# Side-chain requirements of a minibinder against a bacterial dolichyl-phosphate beta-glucosyltransferase

The starting design is a 74-residue, three-helix minibinder modelled against a bacterial dolichyl-phosphate beta-glucosyltransferase, where it lies across a largely hydrophobic surface of helices and an adjoining loop. Every structure and outcome described here comes from computation, and none from measurement at the bench.

Target sequence: MGGAPYLSVIVPAFDEAHRIERSLREITHYLEHRPFPSEVIVVDDGSHDETARLVQAFADAWRSEHVSVRLLRNERNFGKGYSVRRGFLDARGEIVLFTDADLSAPIAEVERLLHLIAVEGADVAFGSRGLDRRFIQKPPTRARQWAGRIFNLLVRLLTGLPFKDTQCGFKAYRRAPLLPIFQHQRIRGFGFDVEILYLARKCGLRLRETPVLWAHAEGTKVRLLRDAWRMALDLMRIRMNDWLGRYRLLTAVAPTIERCPSDAALTRPHDLP

Starting binder sequence: MSKKEKKYKLEKEFWKLSNKIYYKYKDDIFKIFFEGIKKGLSVDEIAKKIFEELYKKNPEDVKKFFELYKKIYE

Here is the predicted structure of the unmutated complex.
């Protein structure tokens, strides 16, 4: 039990002092009651407020043999993609979860992602805010739906990924096969989500999109529409990086993953002490 | 063949076809994209122009792209 954790939870944070303590309490309370050992890694991205101090104080006071908590501090604000990459590369878990500090997806939703990875053989499992109509409280207008339709098809062509919500801040990764992919990450901002999925697909990894509960869906939809240009530029940047050979090492060392579902030796959460 | 296994195969076909289209026409895609930015076109207008050009040059692959996407989400 004092060895490697099963799950690493990465929480990128920037100016989150108003919520980070509550979020850490919710995460650690949940993880303490899981049958597997866990670690929580908060990556403070050079916050101007009390975020880093509050996280450090929480970590210093925290006592558990089952769940550890620690802080990584960036020297300045480098971006969410940089922070997630840093946390991932420092993580020791067999499975690594990235979750936003606001916990818009309840932490318990990780069980759905863990099932997809440990039982169903996915290498990456991620939440989707718009995939499940059962969670729609306010249906989108037909005008809004049409406004993004053709652009969304272009996104899918440029990435080769048929997913509906690649930028949800709730994703789980098998650490071993994703480690070289995160090592080749080039995008420091919010476009990193698509970059990692693109590279994972390029390496032949199995990707699974699943609906998750999401507490704050409306603002996210509006911001995505307003930021369509940022997404388009990030996609072109990913393709340009690939064209320039910046991802070539992944191709040369990518594992063969076109195998039957039983060829992955994954530890299931319930097989741990 | 299970539903999960069939969906996985369709996604791999989608990946292969999307890349086939992209690598064959990347110069056209980049040109239309950046020209659209200079003209102040919306992302939807740019995407439409790209798909119109792709359909003009290779209607069979573009039709197959839309069919595969539809199958994956049915």
């Amino acid at each position: 039990m004092g060895g490697a954790p099963y799950l690493s939870v990465i929480v990128p944070a920037f100016d989150e002092a108003h919520r980070i303590e509550r979020s850490l309490r919710e995460i650690t309370h949940y993880l303490e009651h899981r049958p597997f050992p866990s670690e929580v890694i908060v990556v403070d991205d050079g916050s101007h407020d009390e975020t880093a101090r509050l996280v450090q104080a929480f970590a210093d006071a925290w006592r558990s043999e089952h769940v550890s908590v620690r802080l990584l501090r960036n020297e300045r604000n480098f971006g969410k993609g940089y922070s997630v990459r840093r946390g991932f590369l420092d993580a020791r878990g067999e499975i690594v979860l990235f979750t936003d500090a606001d916990l818009s997806a309840p932490i318990a939703e990780v069980e759905r992602l863990l099932h997809l990875i440990a039982v169903e053989g996915a290498d990456v499992a991620f939440g989707s805010r718009g995939l499940d109509r059962r969670f729609i409280q306010k249906p989108p207008t037909r005008a809004r739906q049409w406004a993004g339709r053709i652009f969304n098809l272009l996104v899918r062509l440029l990435t080769g990924l048929p997913f509906k919500d690649t930028q949800c801040g709730f994703k789980a990764y098998r650490r071993a096969p994703l480690l070289p992919i995160f090592q080749h990450q080039r995008i420091r901002g919010f476009g990193f989500d698509v970059e990692i999925l693109y590279l994972a697909r390029k390496c032949g990894l199995r990707l699974r999109e699943t609906p998750v509960l999401w507490a704050h869906a409306e603002g996210t939809k509006v911001r995505l529409l307003r930021d369509a240009w940022r997404m388009a530029l990030d996609l072109m940047r990913i393709r340009m990086n690939d064209w320039l050979g910046r991802y070539r090492l992944l191709t040369a060392v990518a594992p063969t993953i076109e195998r039957c579902p039983s060829d992955a030796a994954l530890t299931r959460p319930h097989d741990l002490p | 063949m299970s539903k999960k296994e069939k969906k996985y195969k369709l996604e791999k076909e989608f990946w292969k076809l999307s890349n086939k289209i992209y690598y064959k026409y990347k110069d056209d895609i980049f040109k239309i994209f950046f020209e659209g930015i200079k003209k102040g076109l919306s992302v939807d207008e740019i995407a439409k122009k790209i798909f119109e050009e792709l359909y003009k040059k290779n209607p069979e692959d573009v039709k197959k792209f839309f069919e595969l996407y539809k199958k994956i989400y049915e």

The binder's first helix runs from the target's Glu120 and Arg206, across the loop around Pro162, to Trp243 and Trp229. Its second helix covers target residues Ile150 to Leu157, and its third meets Leu153, Arg156 and the same loop. Each variant carries one binder mutation and is compared with the parent, the best design up to that point.

## 1. Val43Gly

Val43Gly is predicted to improve affinity over the parent. In the binder's second helix, Val43 rests against the target's Phe151, Ala228 and Trp229, whereas glycine only grazes Phe151. New contacts appear along the first helix: binder Glu11 forms a salt bridge with target Arg201, and binder Tyr8 and Tyr23 reach target Arg208 and Trp243, respectively. Removing the branched side chain may let the whole binder settle more favorably. The mutation is carried forward.

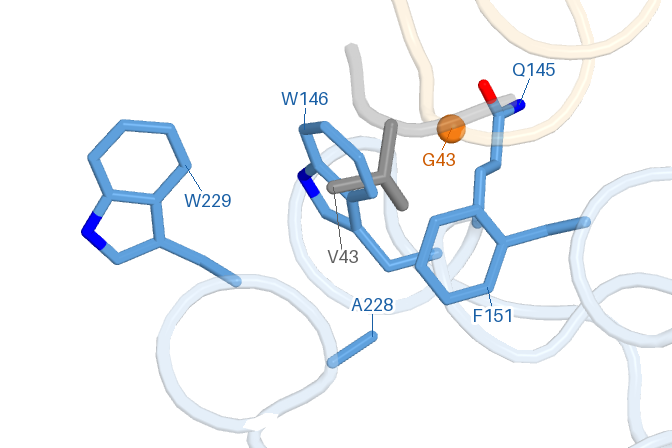
Val43Gly near target Phe151, Ala228 and Trp229, with the old side chain in gray, the new in orange and target residues in blue. Only one of the repeated predictions is pictured each time, with dashes for its possible hydrogen bonds; some don't hold up in repeat predictions, and the text doesn't count them.

## 2. Asp44Glu

Once Asp44Glu is in the sequence, predicted affinity is lower. Asp44, in the second helix, lies against the target's Gly148 and Ile150 and hydrogen-bonds to the backbone of Ile150 and Phe151. Glutamate keeps the charge but makes neither bond, touching Ala147 instead. Its extra methylene probably carries the carboxylate past the backbone groups that aspartate reaches. The distant salt bridge to target Arg201 also disappears, and the parent is kept.

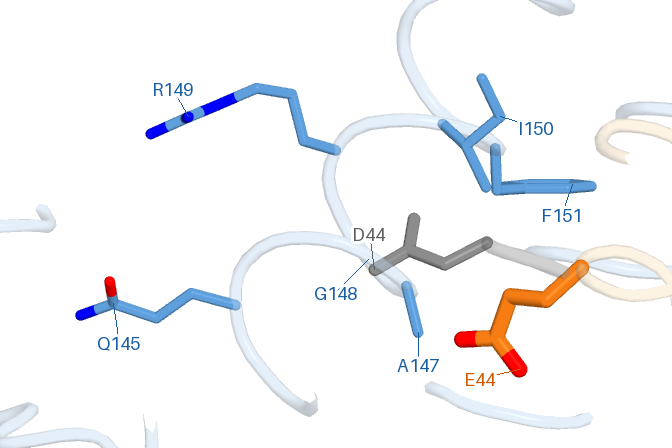
Asp44Glu beside target Ala147, Gly148, Ile150 and Phe151.

## 3. Phe14Leu

With Phe14Leu, the modelled complex seems far more loosely bound. From the first helix, Phe14 spans the target's Arg156, Gly160, Leu161 and Pro162, where a helix gives way to a loop. Leucine retains only Pro162. Hydrophobicity alone therefore appears insufficient, and the broad face of the ring is probably needed to cover this corner. Phenylalanine stays.

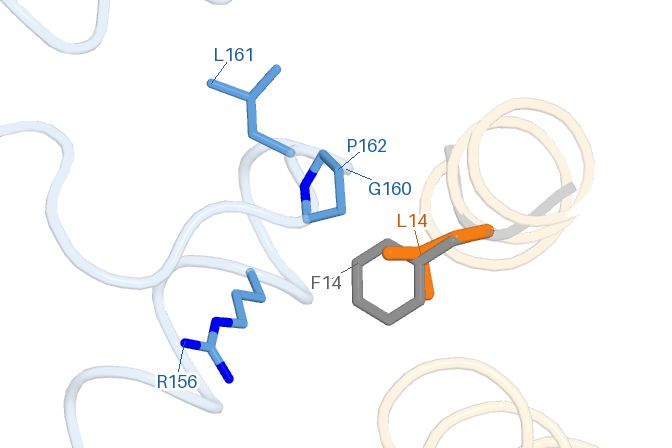
Phe14Leu with target Arg156, Gly160, Leu161 and Pro162.

## 4. Ile21Asn

Ile21Asn leaves computed affinity greatly diminished relative to the parent. Ile21, further along the first helix, sits against the target's Leu157, which asparagine scarcely reaches. A leucine side chain offers an amide no hydrogen-bonding partner, so the mutation likely weakens a nonpolar cluster. Binder Tyr73 also loses its bonds to the backbone of target Phe163 and Lys164. The mutation is dropped.

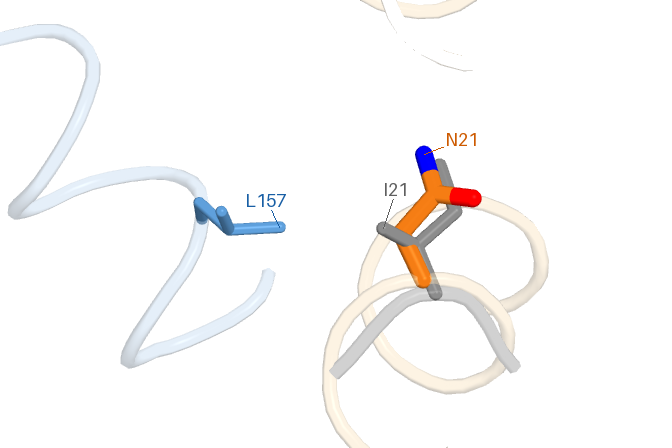
Ile21Asn next to target Leu157.

## 5. Ile50Met

After Ile50Met is introduced, affinity is expected to be much lower. Both residues contact the target's Leu154 from the second helix, so the direct contacts do not explain the size of the loss. Elsewhere, binder Phe33 parts from target Trp229, and binder Asp44 shifts from target Gly148 toward Ala147. Flexible methionine may brace this region less well than compact isoleucine, which is retained.

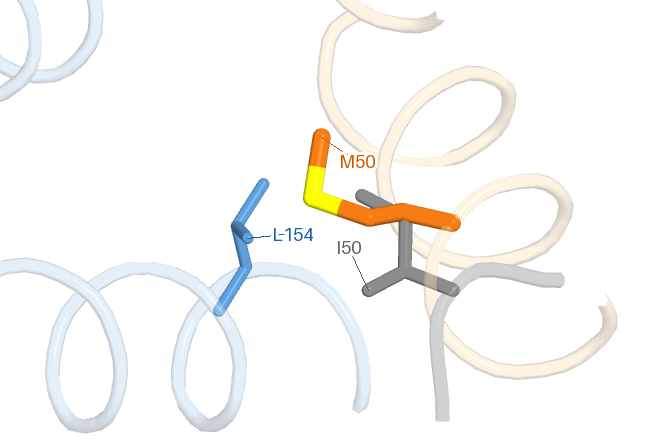
Ile50Met against target Leu154.

## 6. Gly43Pro

With Gly43Pro, the complex seems about as tightly bound in the prediction. Where glycine only brushes the target's Phe151, proline meets both Phe151 and Trp229, although the first helix's contacts from Glu11 to target Arg201 and from Tyr23 to target Trp243 are lost. Local gains may offset distant losses. Proline is often accommodated near the start of a helix, and its tolerance here suggests that the earlier drawback was valine's particular shape, since there is room for some side chain. The parent keeps glycine.

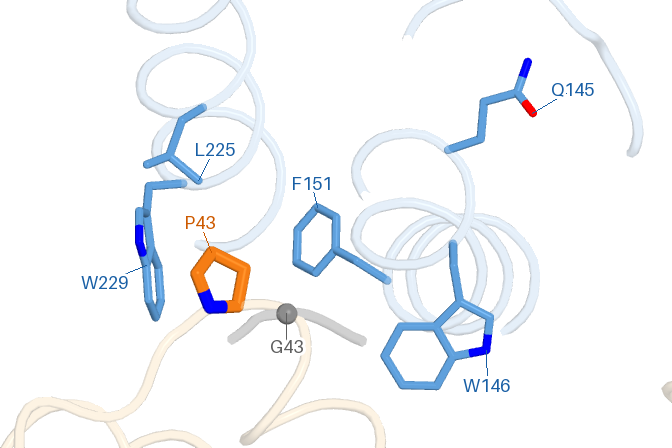
Gly43Pro near target Phe151 and Trp229.

## 7. Lys4Glu

For Lys4Glu, predicted affinity is improved over the parent. Lys4, near the start of the first helix, forms a salt bridge with the target's Glu120 but also lies close to the like-charged Arg208. Glutamate gives up Glu120 and pairs with Arg208, while binder Tyr8 loses contact with that arginine. One salt bridge replaces another, so the gain plausibly comes from relieving the repulsion. This variant, carrying Val43Gly and Lys4Glu, becomes the parent.

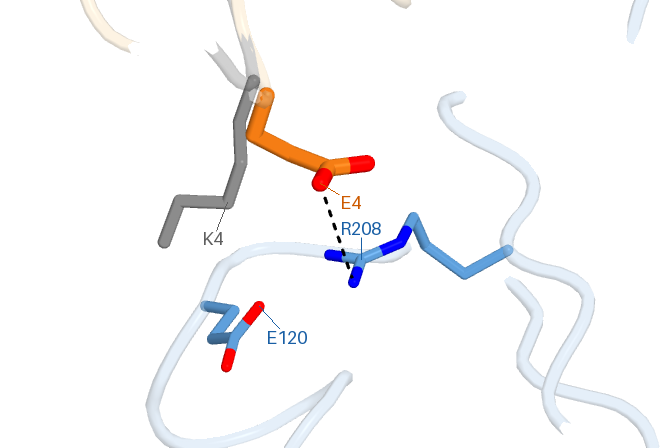
Lys4Glu with target Glu120 and Arg208.

## 8. Trp15Phe

Once Trp15Phe is in place, expected affinity is essentially unchanged. Trp15, in the first helix, contacts the target's Gly160, Leu161, Tyr198, Arg201 and Lys202, and phenylalanine preserves all but Leu161. A single aromatic ring seems sufficient to lie against the tyrosine and the aliphatic stems of the basic residues. With no gain, tryptophan remains.

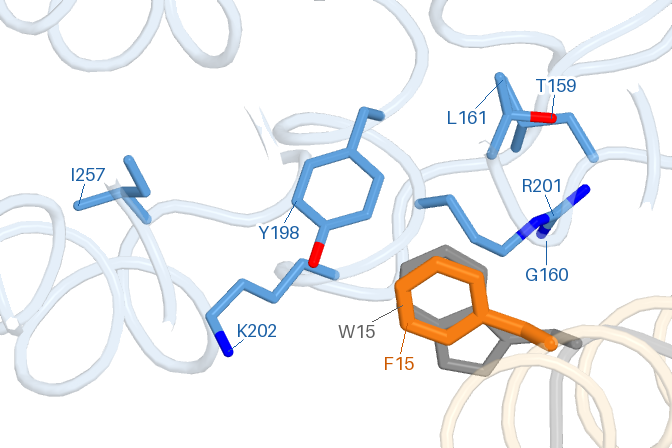
Trp15Phe among target Gly160, Leu161, Tyr198, Arg201 and Lys202.

## 9. Tyr69Arg

With Tyr69Arg, the computed complex seems more loosely bound. Tyr69, in the third helix, rests on the target's Leu153 and Arg156. The variant adopts a different pose, in which Arg69 lies near another positive residue, target Arg206. A positive charge beside Arg156 may disfavor the original arrangement, although the change of pose makes any local explanation uncertain. The mutation is not kept.

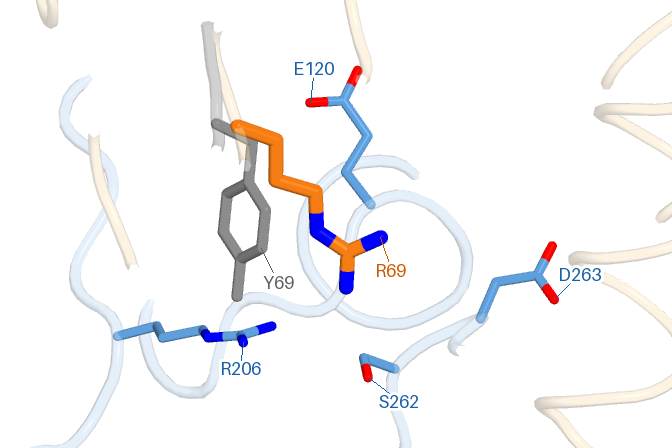
Tyr69Arg with target Glu120, Arg206, Ser262 and Asp263, the old binder superimposed on the new pose.

## 10. Phe66Trp

Phe66Trp is predicted to retain the parent's affinity. Either ring contacts the target's Leu153 from the third helix, and the rest of the interface keeps its contacts. The position apparently has room for the larger indole but offers it nothing further to cover. The parent stands.

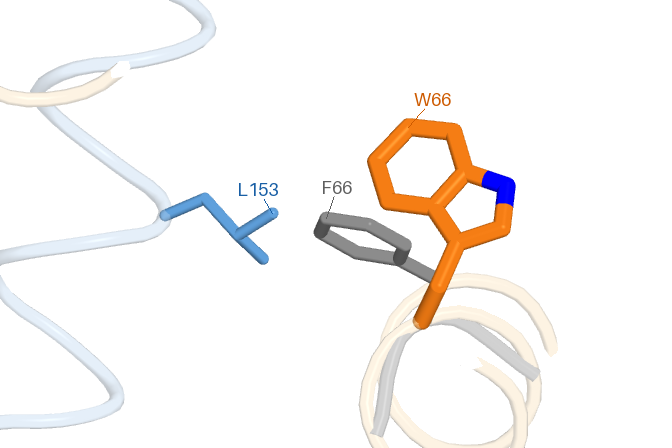
Phe66Trp beside target Leu153.

## 11. Phe51Asn

Once Phe51Asn is made, predicted affinity is far lower. Phe51, in the second helix, fits against the target's Leu153, Leu154 and Leu157. With asparagine, the binder cannot be placed reliably, so no new contacts can be described. A small polar amide is a poor match for this leucine patch, and losing the ring probably removes a central anchor. Phenylalanine is retained.

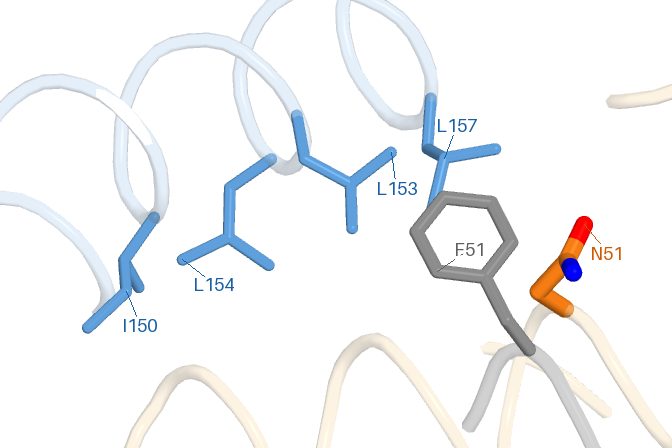
Phe51Asn with target Ile150, Leu153, Leu154 and Leu157.

## 12. Phe65Tyr

With Phe65Tyr, the complex seems less tightly bound in the model. Phe65, in the third helix, lies against the target's Arg156 and Leu157. Tyrosine exchanges Arg156 for Leu153 and hydrogen-bonds to the backbone of Leu153 and Leu157, while binder Asp44 loses its bond to the backbone of target Gly148. The new bonds may not repay the cost of burying a hydroxyl and repositioning the ring. The mutation is set aside.

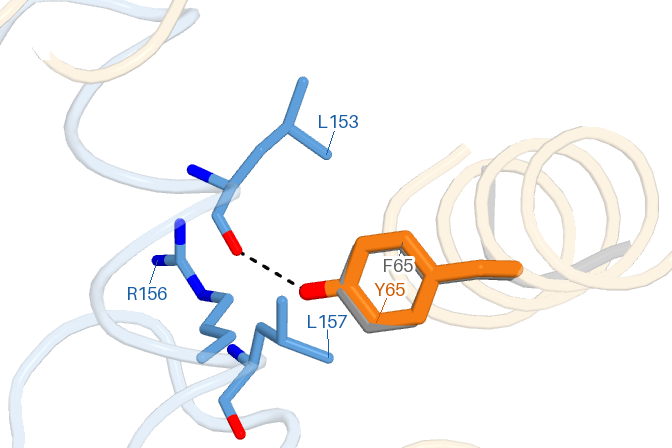
Phe65Tyr against target Leu153, Arg156 and Leu157.

## 13. Glu11Gln

Under Glu11Gln, computed affinity is retained from the parent. Glu11, in the first helix, touches the target's Pro162 and forms a salt bridge with Arg201. Glutamine touches Phe163 instead and engages Arg201 through a hydrogen bond. A neutral partner for this arginine thus appears to serve about as well as a charged one. Glutamate stays in the parent.

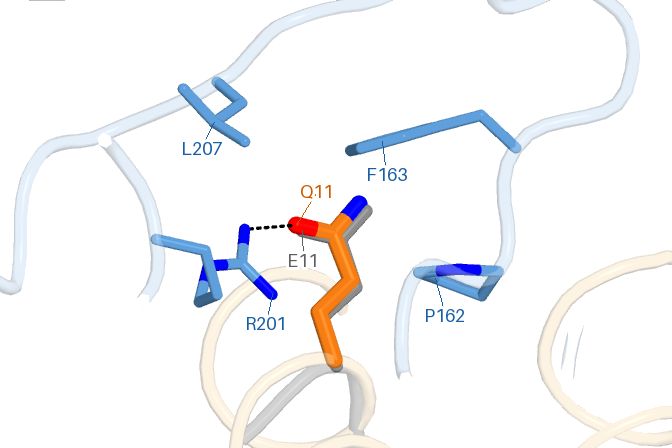
Glu11Gln near target Pro162, Phe163 and Arg201.

## 14. Tyr69Gly

Once Tyr69Gly is in the sequence, predicted affinity is about the same. The tyrosine's contacts with the target's Leu153 and Arg156 vanish, and glycine makes no persistent contact of its own. Binder Tyr73 gains a hydrogen bond to target Glu209, which may compensate. Since the ring is dispensable, the loss with arginine more likely reflects the charge or shape it introduced. The parent is unchanged.

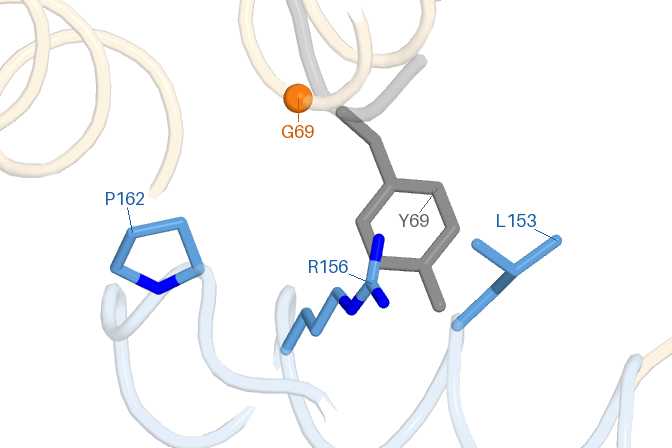
Tyr69Gly with target Leu153, Arg156 and Pro162.

## What the target asks of a binder

The best design carries Val43Gly and Lys4Glu. It is predicted to bind more tightly than the starting design, and its interface is modelled with confidence.

Final binder sequence: MSKEEKKYKLEKEFWKLSNKIYYKYKDDIFKIFFEGIKKGLSGDEIAKKIFEELYKKNPEDVKKFFELYKKIYE

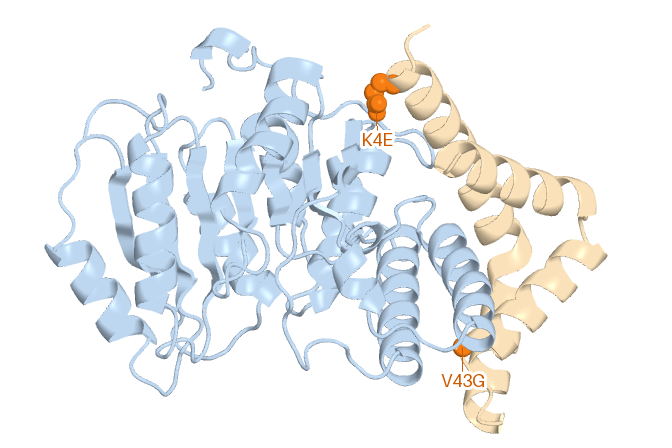
The final complex, with the target in pale blue, the binder in pale orange and the side chains that differ from the start as orange spheres.

The predictions favor close nonpolar coverage of the target's Leu153, Leu154 and Leu157 and of the turn from Arg156 to Pro162. Binder Phe14, Ile21, Ile50 and Phe51 appear to carry this interface, with aromatic rings preferred at 14 and 51 and isoleucine at 21 and 50. Phenylalanine is favored over tyrosine at 65. Binder Phe33 and Ile37 against target Trp229, and Tyr73 along the target loop, also make contact but remain untested by mutation.

Among the binder's polar positions, the predictions favor a short aspartate at 44 to reach the target backbone, glutamate at 4 opposite target Arg208, and either glutamate or glutamine at 11 for target Arg201. Glycine or proline suits 43, either phenylalanine or tryptophan serves at 15 and 66, and 69 can do without a side chain. The features they disfavor are polar groups on the leucine patch, leucine at 14, methionine at 50, valine at 43, a longer acid at 44, and positive charges at 4 and 69, close to the target's arginines.